Mutating a nanobody against a GIY-YIG nuclease family protein from Burkholderiales

Target sequence: MATSPVLPSGAAAQRRALIRHYKDNPPPMGVYAVRCDAAQLVCVQSSMNLPGAFNRDQFQLRMGGHPDRPLQQAWHTYGEAALRFEVLDTLKRRADATDADYRSELAALRALWHEELAP

Starting nanobody, numbered sequentially along the chain: QVQLQESGGGLVQAGGSLRLSCAASGSTLSIYIVGWYRQAPGKEREQVAGINIDGSTMYADSVKGRFTISRDNDTVYLQMNSLKPEDTAVYYCAAYKPIGLGSSGDNSYWGQGTQVTVSS

Predicted structure:
């Protein structure tokens, strides 16, 4: 798992340092689940940036704008502590693959996990 | 751990503007998700605006076009323009740790709130 960089002061310097860090240490990609056992919900998604995806989902849920409406309702009803984020599978980077290749592979992998976790 | 302090609230005429600030004592907000929430008497606390660590923002429909959330180094602001009496509430700042692959447990911090009162 890639760690968050130690950011220098100033917004522009922080952005430049973050870009350099990800260039040298690309974030893990894969398939993950957001679960709420109390609501019997499992939301399966894929991402080329797993830490970023977890953060985006959390941001959307906290602001009331998550696109998975049952998940958003579960967050409202049961609270943040009732939701769990779990990495289901990872996809390793290869020198000869493009972003489009990865997105295609991730979509297929997500579909397999979605079917596996379906009730 | 992180303690948040809101400031900038007060009494303002309808149509006026206020700028709220949120700062953390002994820490920086630049690595947190930050949200502004408000609660009017007898109502549930509602989200108002949020800013993610990548700078993306979200707004409640009731404030879009009138409120702007921004971040300047370690301080998060809420610029509130064209204020209406229905914006009257206690406004809270909340900061959330990113839920990265290794994060767990309590990841939120809340301020004590600042009163905003919009008179007719």
């Amino acid at each position: 798992m890639a760690t968050s960089p130690v950011l220098p002061s100033g917004a522009a310097a922080q952005r430049r340092a973050l870009i350099r860090h990800y260039k040298d240490n690309p974030p893990p990609m894969g398939v993950y689940a957001v679960r709420c056992d109390a609501a019997q919900l499992v939301c399966v998604q894929s991402s080329m940036n797993l830490p970023g995806a977890f953060n985006r989902d959390q941001f959307q849920l906290r602001m009331g704008g998550h696109p998975d409406r049952p998940l958003q309702q579960a967050w409202h009803t049961y609270g943040e502590a009732a939701l769990r984020f779990e990495v289901l599978d990872t996809l390793k980077r290869r020198a000869d693959a493009t972003d489009a290749d990865y997105r295609s592979e991730l979509a297929a992998l997500r579909a397999l996990w979605h079917e596996e976790l379906a009730p | 751990q992180v303690q948040l302090q809101e400031s900038g609230g007060g009494l303002v005429q309808a149509g006026g503007s206020l700028r709220l600030s949120c700062a953390a004592s002994g820490s920086t907000l630049s690595i947190y998700i930050v949200g502004w929430y408000r609660q009017a008497p007898g109502k549930e606390r509602e989200q108002v605006a949020g800013i993610n660590i990548d700078g993306s923002t979200m707004y409640a429909d009731s404030v879009k076009g009138r409120f702007t959330i921004s971040r300047d180094n370690d301080t998060v602001y809420l610029q509130m323009n064209s204020l209406k009496p229905e914006d009257t509430a206690v406004y809270y700042c909340a900061a959330y740790k990113p839920i990265g692959l290794g994060s767990s447990g309590d990841n939120s911090y809340w301020g004590q709130g600042t009163q905003v009162t919009v008179s007719s």

All structures and binding effects described here come from models, and none is an experimental result.

1. What does Gly50Ser + Tyr96Phe do to the starting nanobody? Gly50, in CDR2, grazes target Phe59 and Met63, while Tyr96, in CDR3, packs against target Arg62. Predicted affinity falls sharply, and the starting design remains the parent sequence. The mutant has no reliable pose. Serine may crowd a spot that suits glycine, but the two mutations cannot be judged separately here.

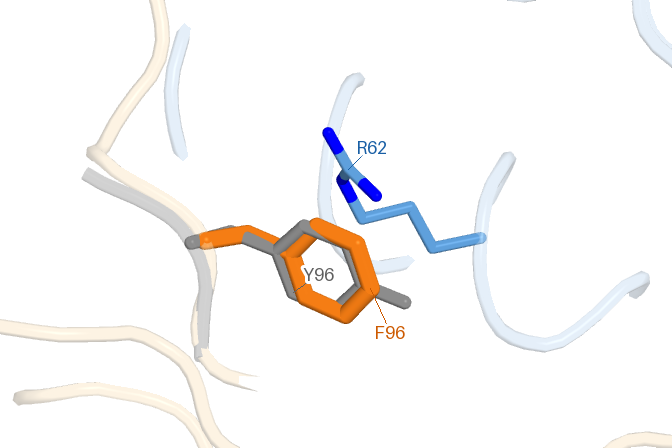
Tyr96Phe beside target Arg62, overlaid on the parent's pose, with the old side chain gray, the new one orange and target residues blue. The close-ups each come from a single predicted structure, whose polar contacts are dashed; the text follows the consensus of the predictions, so the two can differ.

2. How does Leu101Gly fare, given that this CDR3 leucine rests on target Leu50, Pro51 and Phe54? It scores far below the parent sequence and is dropped. No convincing complex emerges. Glycine removes the side chain and loosens the backbone, probably leaving the starting loop without a hold on this hydrophobic patch.

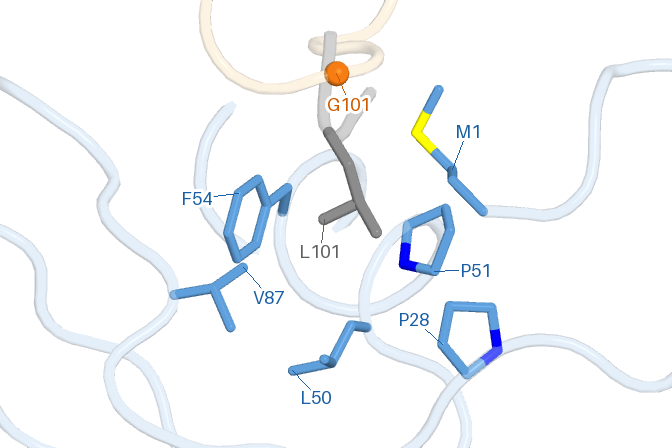
Leu101Gly overlaid on the parent's pose, near target Leu50, Pro51 and Phe54.

3. What happens with Ser104Leu, at a CDR3 position that has no steady contact with the target? The mutation is expected to enhance affinity and joins the parent sequence. Leu104 lightly touches target Leu83 and Phe85. A larger nonpolar side chain plausibly begins to bury surface that serine leaves open, although such faint contact explains the gain only in part.

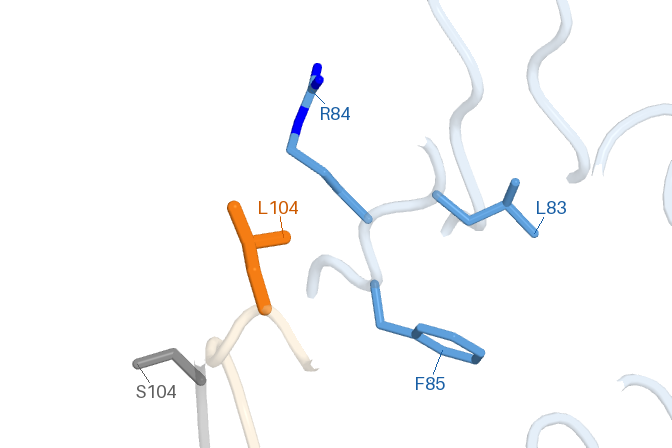
Ser104Leu with target Leu83, Arg84 and Phe85.

4. What follows from Asn52Leu in CDR2, where the asparagine hydrogen-bonds to target Asn55 and packs on target Phe59? Binding is predicted to be severely impaired, so Asn52 stays. The mutant's placement on the target is uncertain. Leucine is close in size but cannot hydrogen-bond through its side chain, which suggests that this site needs the amide's polarity or flat shape.

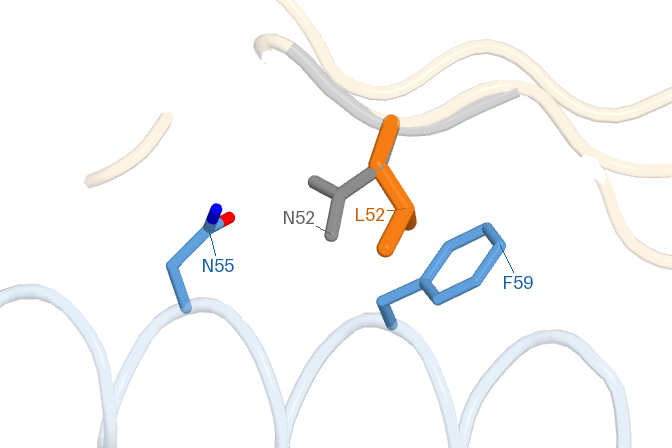
Asn52Leu overlaid on the parent's pose, beside target Asn55 and Phe59.

5. How does Ile51Lys + Tyr96Lys + Leu101Ile compare with the parent sequence? Binder Ile51, in CDR2, brushes target Phe59, Tyr96 lies against target Arg62, and Leu101 covers target Pro51 and Phe54. The combination is expected to hurt badly and is set aside. It yields no dependable pose. Lysine at 96 would bring a positive charge next to the target's arginine, a plausible cause, though the other mutations may contribute.

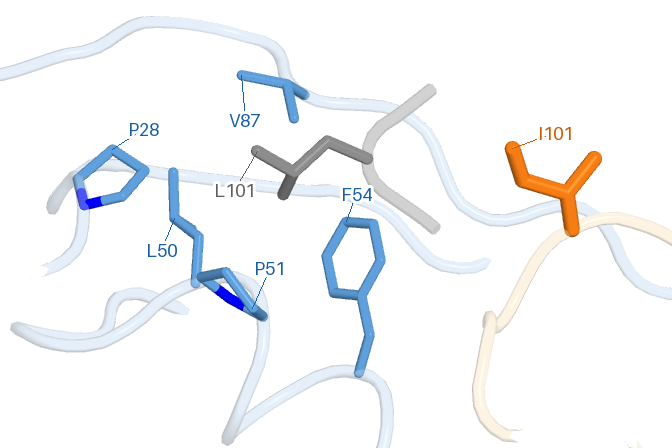
Leu101Ile overlaid on the parent's pose, near target Leu50, Pro51 and Phe54.

6. What comes of Tyr96Phe + Pro98Val + Ser103Thr, all in CDR3? Tyr96 packs on target Arg62, Pro98 skims target Asn55 and Gln58, and Ser103 skims target Phe85. Predicted affinity rises, and all three are carried forward. Phe96 keeps the arginine contact, Val98 packs on Asn55, and Thr103 meets target Ala81. Binder Leu104 gains a backbone-to-backbone hydrogen bond with target Leu83, while binder Ile99 stops packing on Gln58 and Phe85. Replacing the rigid proline may let the loop settle differently, but no single mutation can be credited. Phe96 is evidently tolerated here, casting more suspicion on Gly50Ser in the first mutant.

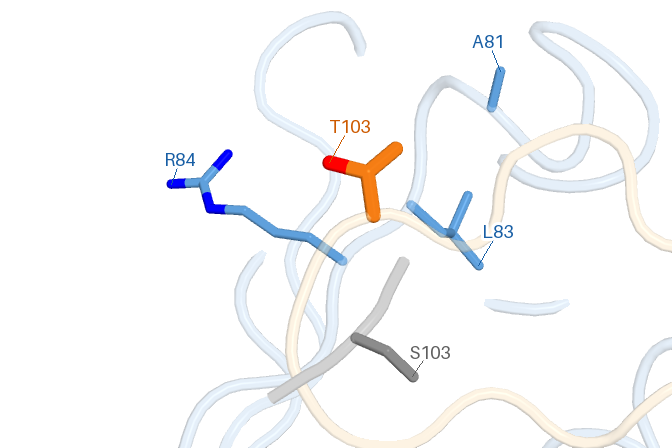
Ser103Thr near target Ala81, Leu83 and Arg84, with the old binder overlaid on the new pose.

7. What is the effect of Asn52His + Met58Ile in CDR2? Asn52 now rests on target Phe59, and Met58 stretches across target Phe59, Gln60, Met63 and Gly65. This mutant scores well below the parent sequence, which is retained. Its binding mode is unresolved. Branched isoleucine may lack methionine's flexible reach, or the histidine ring may be too bulky.

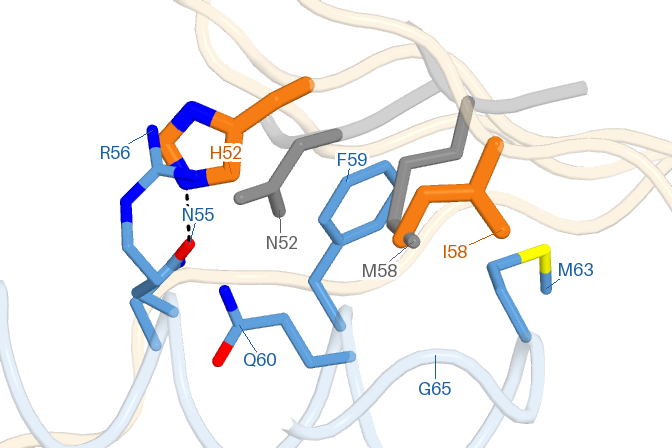
Met58Ile and Asn52His with target Asn55, Phe59, Gln60, Met63 and Gly65.

8. Where does Asn52Ile + Val98Thr lead, when Asn52 packs on target Phe59 and Val98 on target Asn55? The pair is expected to reduce affinity greatly, and neither mutation is kept. No trustworthy pose is found. The resemblance to Asn52Leu points to another poorly suited aliphatic residue at 52, although threonine's added hydroxyl could also matter.

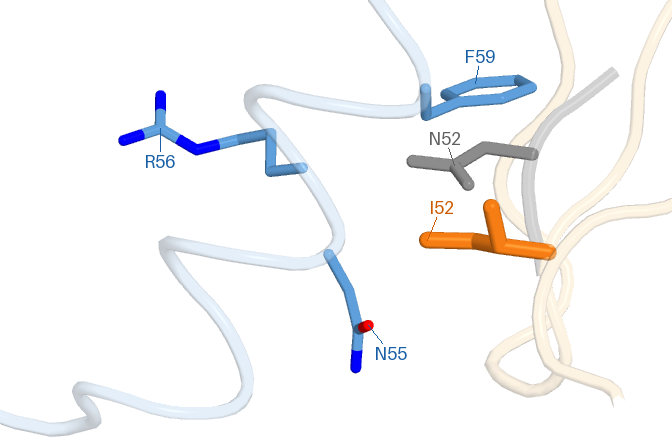
Asn52Ile with target Asn55, Arg56 and Phe59.

9. What does Asn52His + Phe96Gln + Asn107Gln do? Asn52 contacts target Phe59, while Phe96 packs on target Arg62 and Asn107, in CDR3, hydrogen-bonds to it. The mutations are predicted to impair binding and are discarded. The nanobody adopts a different pose: His52 packs on target Gly52 and Asn55 and hydrogen-bonds to the latter, Gln96 lies against target Phe59, Arg62 and Met63, and Gln107 has no lasting contact. The new contacts apparently do not make up for the original arrangement around Arg62.

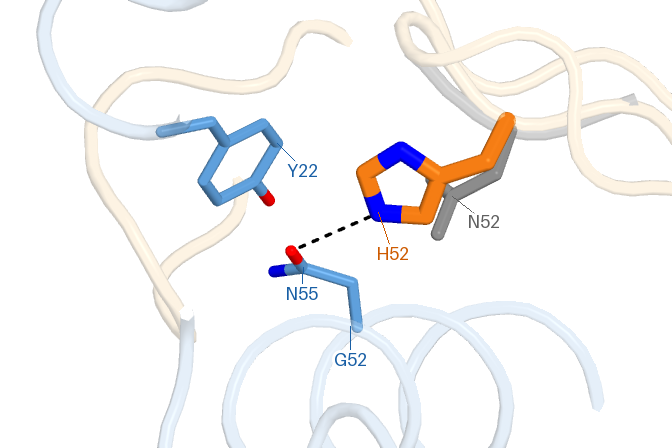
Asn52His near target Tyr22, Gly52 and Asn55, with the old binder overlaid on the new pose.

10. How does Ser56Thr + Gly102Lys + Gly105Val perform? Ser56, in CDR2, grazes target Phe59; in CDR3, Gly102 makes a backbone-to-backbone hydrogen bond with target Phe85 and Gly105 grazes target Glu80. Predicted affinity falls steeply, leaving the parent sequence in place. Thr56 still grazes Phe59, but Lys102 and Val105 make no steady contact. Binder Leu101 shifts from target Glu86 to Leu50 and Pro51, Thr103 leaves target Ala81, and Leu104 loses its bond to target Leu83. Bulky replacements for the glycines probably keep the loop from pairing with the target's backbone.

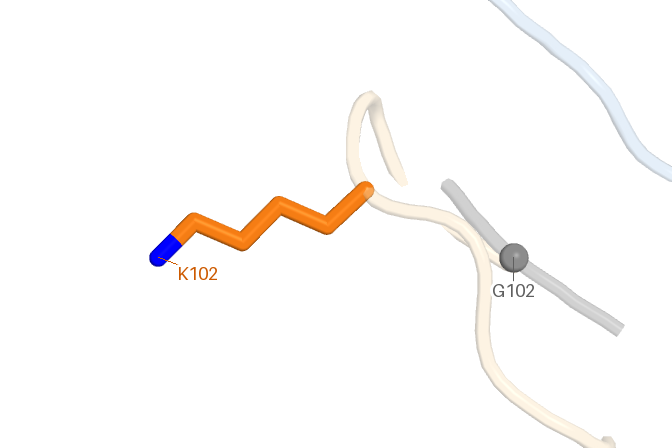
Gly102Lys, with the old binder overlaid on the new pose and no target residue close enough to draw.

11. What results from Leu101Trp + Leu104Trp + Gly105Tyr? Leu101 packs on target Phe54, Glu86 and Val87. Leu104 nestles among target Gln58, Trp75, Glu80 and Phe85 while bonding to Leu83, and Gly105 lightly touches Glu80. The set is expected to hurt considerably and is not adopted. Trp101 lies on target Pro28, Pro51 and Phe54, Trp104 only brushes Leu83 and Arg84, and Tyr105 stays marginal. Both backbone bonds to Leu83 and Phe85 disappear, as does binder Thr103's contact with Ala81. The leucine's niche may be too small for tryptophan.

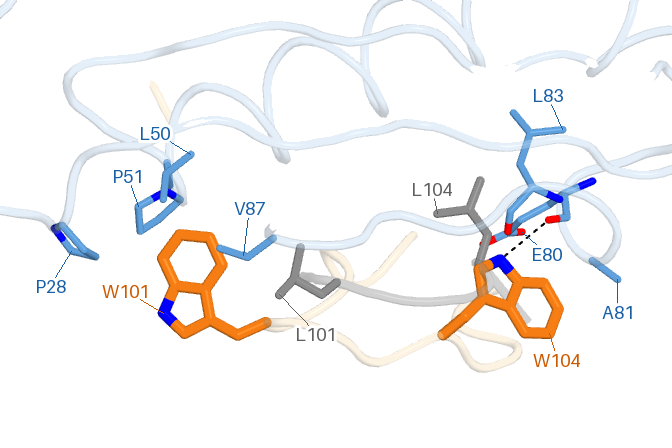
Leu104Trp and Leu101Trp near target Pro28, Pro51, Glu80 and Leu83, with the old binder overlaid on the new pose.

12. What about Ile33Phe, where the CDR1 isoleucine packs on target Gln58 and Phe59? It scores far below the parent sequence, so Ile33 remains. The complex cannot be modelled with confidence. The space against the target helix likely fits a compact side chain better than a long, rigid aromatic one.

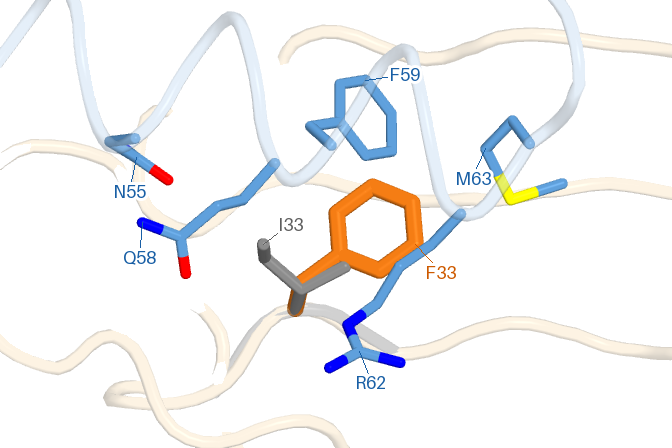
Ile33Phe overlaid on the parent's pose, near target Asn55, Gln58 and Phe59.

13. How does Leu101Phe + Gly105Ala turn out? Leu101 rests on target Phe54, Glu86 and Val87, and Gly105 skims target Glu80. Predicted affinity is essentially unchanged, and the parent sequence stands. Phe101 only grazes target Phe85, while Ala105 packs on Glu80 and Ala81, and binder Thr103 loses Ala81. Gains and losses may cancel, or Leu101's packing may matter less in this loop than in the starting one.

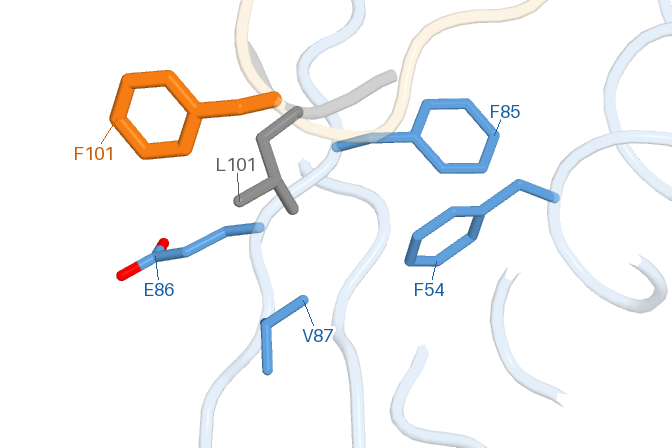
Leu101Phe with target Phe54, Phe85, Glu86 and Val87.

14. What does Ile51Arg + Gly100Leu change? Ile51 has marginal contact with target Phe59, as does Gly100, in CDR3, with target Phe54 and Phe85. The pair is predicted to improve binding and enters the parent sequence. Arg51 remains peripheral, but Leu100 packs on target Pro51 and Phe54, while binder Leu101 gives up Phe54, Glu86 and Val87. Binder Thr103 now meets target Arg84, and binder Ser108 hydrogen-bonds to target Arg62 and Glu80. Leu100 seems to take over the hydrophobic patch, though its effect is not isolated from that of Arg51.

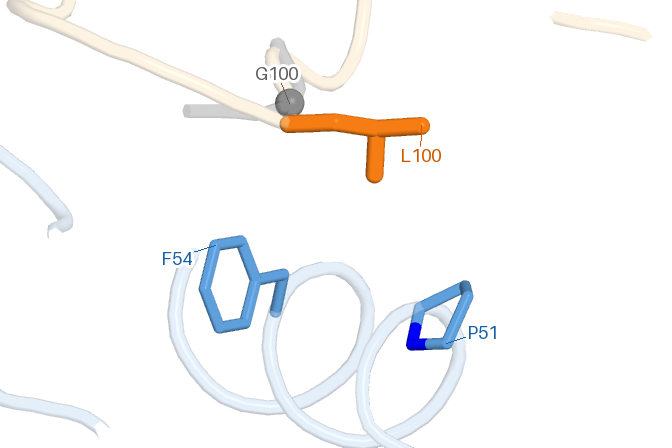
Gly100Leu with target Pro51 and Phe54.

15. What happens when Phe96Tyr + Val98Pro + Leu100Gly restores the starting residues at these positions? Phe96 packs on target Arg62, Val98 on target Asn55, and Leu100 on target Pro51 and Phe54. The reversal is expected to reduce affinity and is not kept. Tyr96 and Pro98 hold the same partners, but Gly100 merely brushes target Phe85. Binder Leu101 regains its earlier contacts, while Thr103 loses Arg84 and Ser108 loses its hydrogen bonds. Since Arg51 is still present, these changes suggest that Leu100 helps to position the loop.

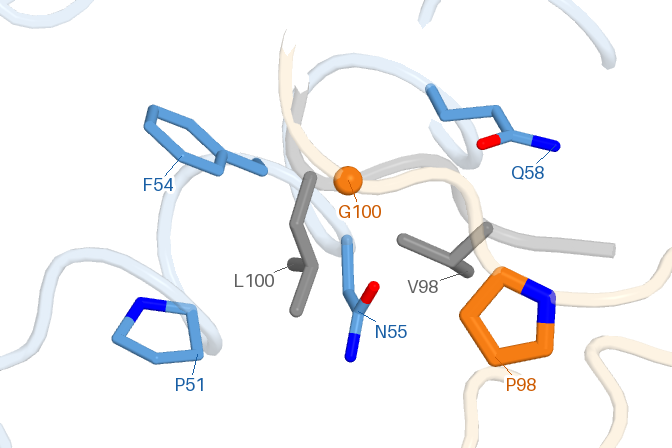
Val98Pro and Leu100Gly with target Pro51, Phe54, Asn55 and Gln58.

16. What is the effect of Ile53Ser + Ile99Val? Ile53, in CDR2, grazes target Asn55, and Ile99, in CDR3, hydrogen-bonds through its backbone to target Gln58. The mutant scores about level with the parent sequence and does not replace it. Ser53 adds a hydrogen bond to Asn55, and Val99 keeps the backbone bond. An exposed hydrogen bond may gain little because it competes with water.

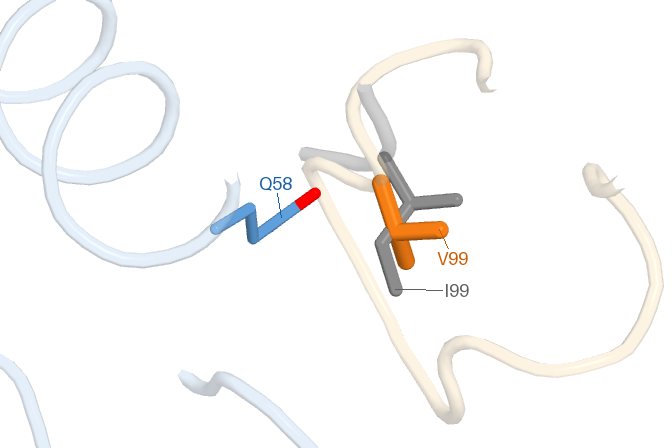
Ile99Val with target Gln58.

The best design is mutant 14, carrying Ile51Arg + Tyr96Phe + Pro98Val + Gly100Leu + Ser103Thr + Ser104Leu. It scores far above the starting nanobody, and its interface is predicted with moderate confidence.

Final sequence: QVQLQESGGGLVQAGGSLRLSCAASGSTLSIYIVGWYRQAPGKEREQVAGRNIDGSTMYADSVKGRFTISRDNDTVYLQMNSLKPEDTAVYYCAAFKVILLGTLGDNSYWGQGTQVTVSS

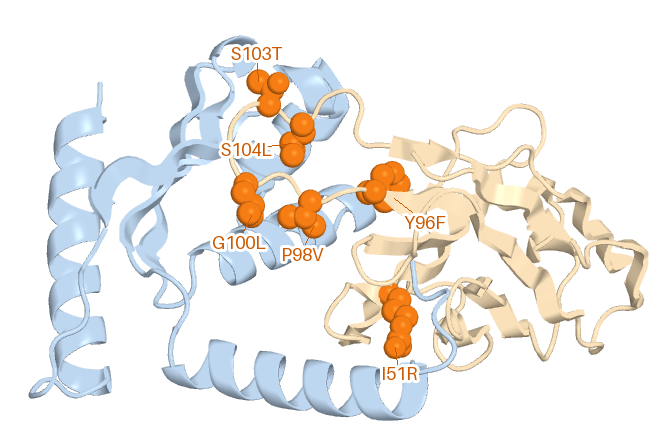
The final complex, with the target pale blue, the binder pale orange and side chains that differ from the start shown as orange spheres.

Along the target's helical surface from Asn55 to Met63, the predictions favor a compact isoleucine at binder position 33, asparagine at 52 and an aromatic ring at 96 against Arg62. Binder Met58, Val98 and the Ile99 backbone also contact this stretch, and framework Tyr37 and Gln47 hydrogen-bond to its backbone, though neither was varied.

In CDR3, they favor leucine at 100 over target Pro51 and Phe54, and leucine at 104 among target Gln58, Trp75, Glu80 and Phe85. Binder Gly102 and Leu104 pair with the target backbone at Phe85 and Leu83, while Ser108 links target Arg62 and Glu80.

The predictions argue against replacing Asn52, enlarging Ile33 to phenylalanine, or stripping hydrophobic cover from the target's Pro51 and Phe54 patch. On the weaker evidence of combined mutations, they also disfavor lysine or glutamine at 96, tryptophan at 104, and bulky residues at 102 or 105.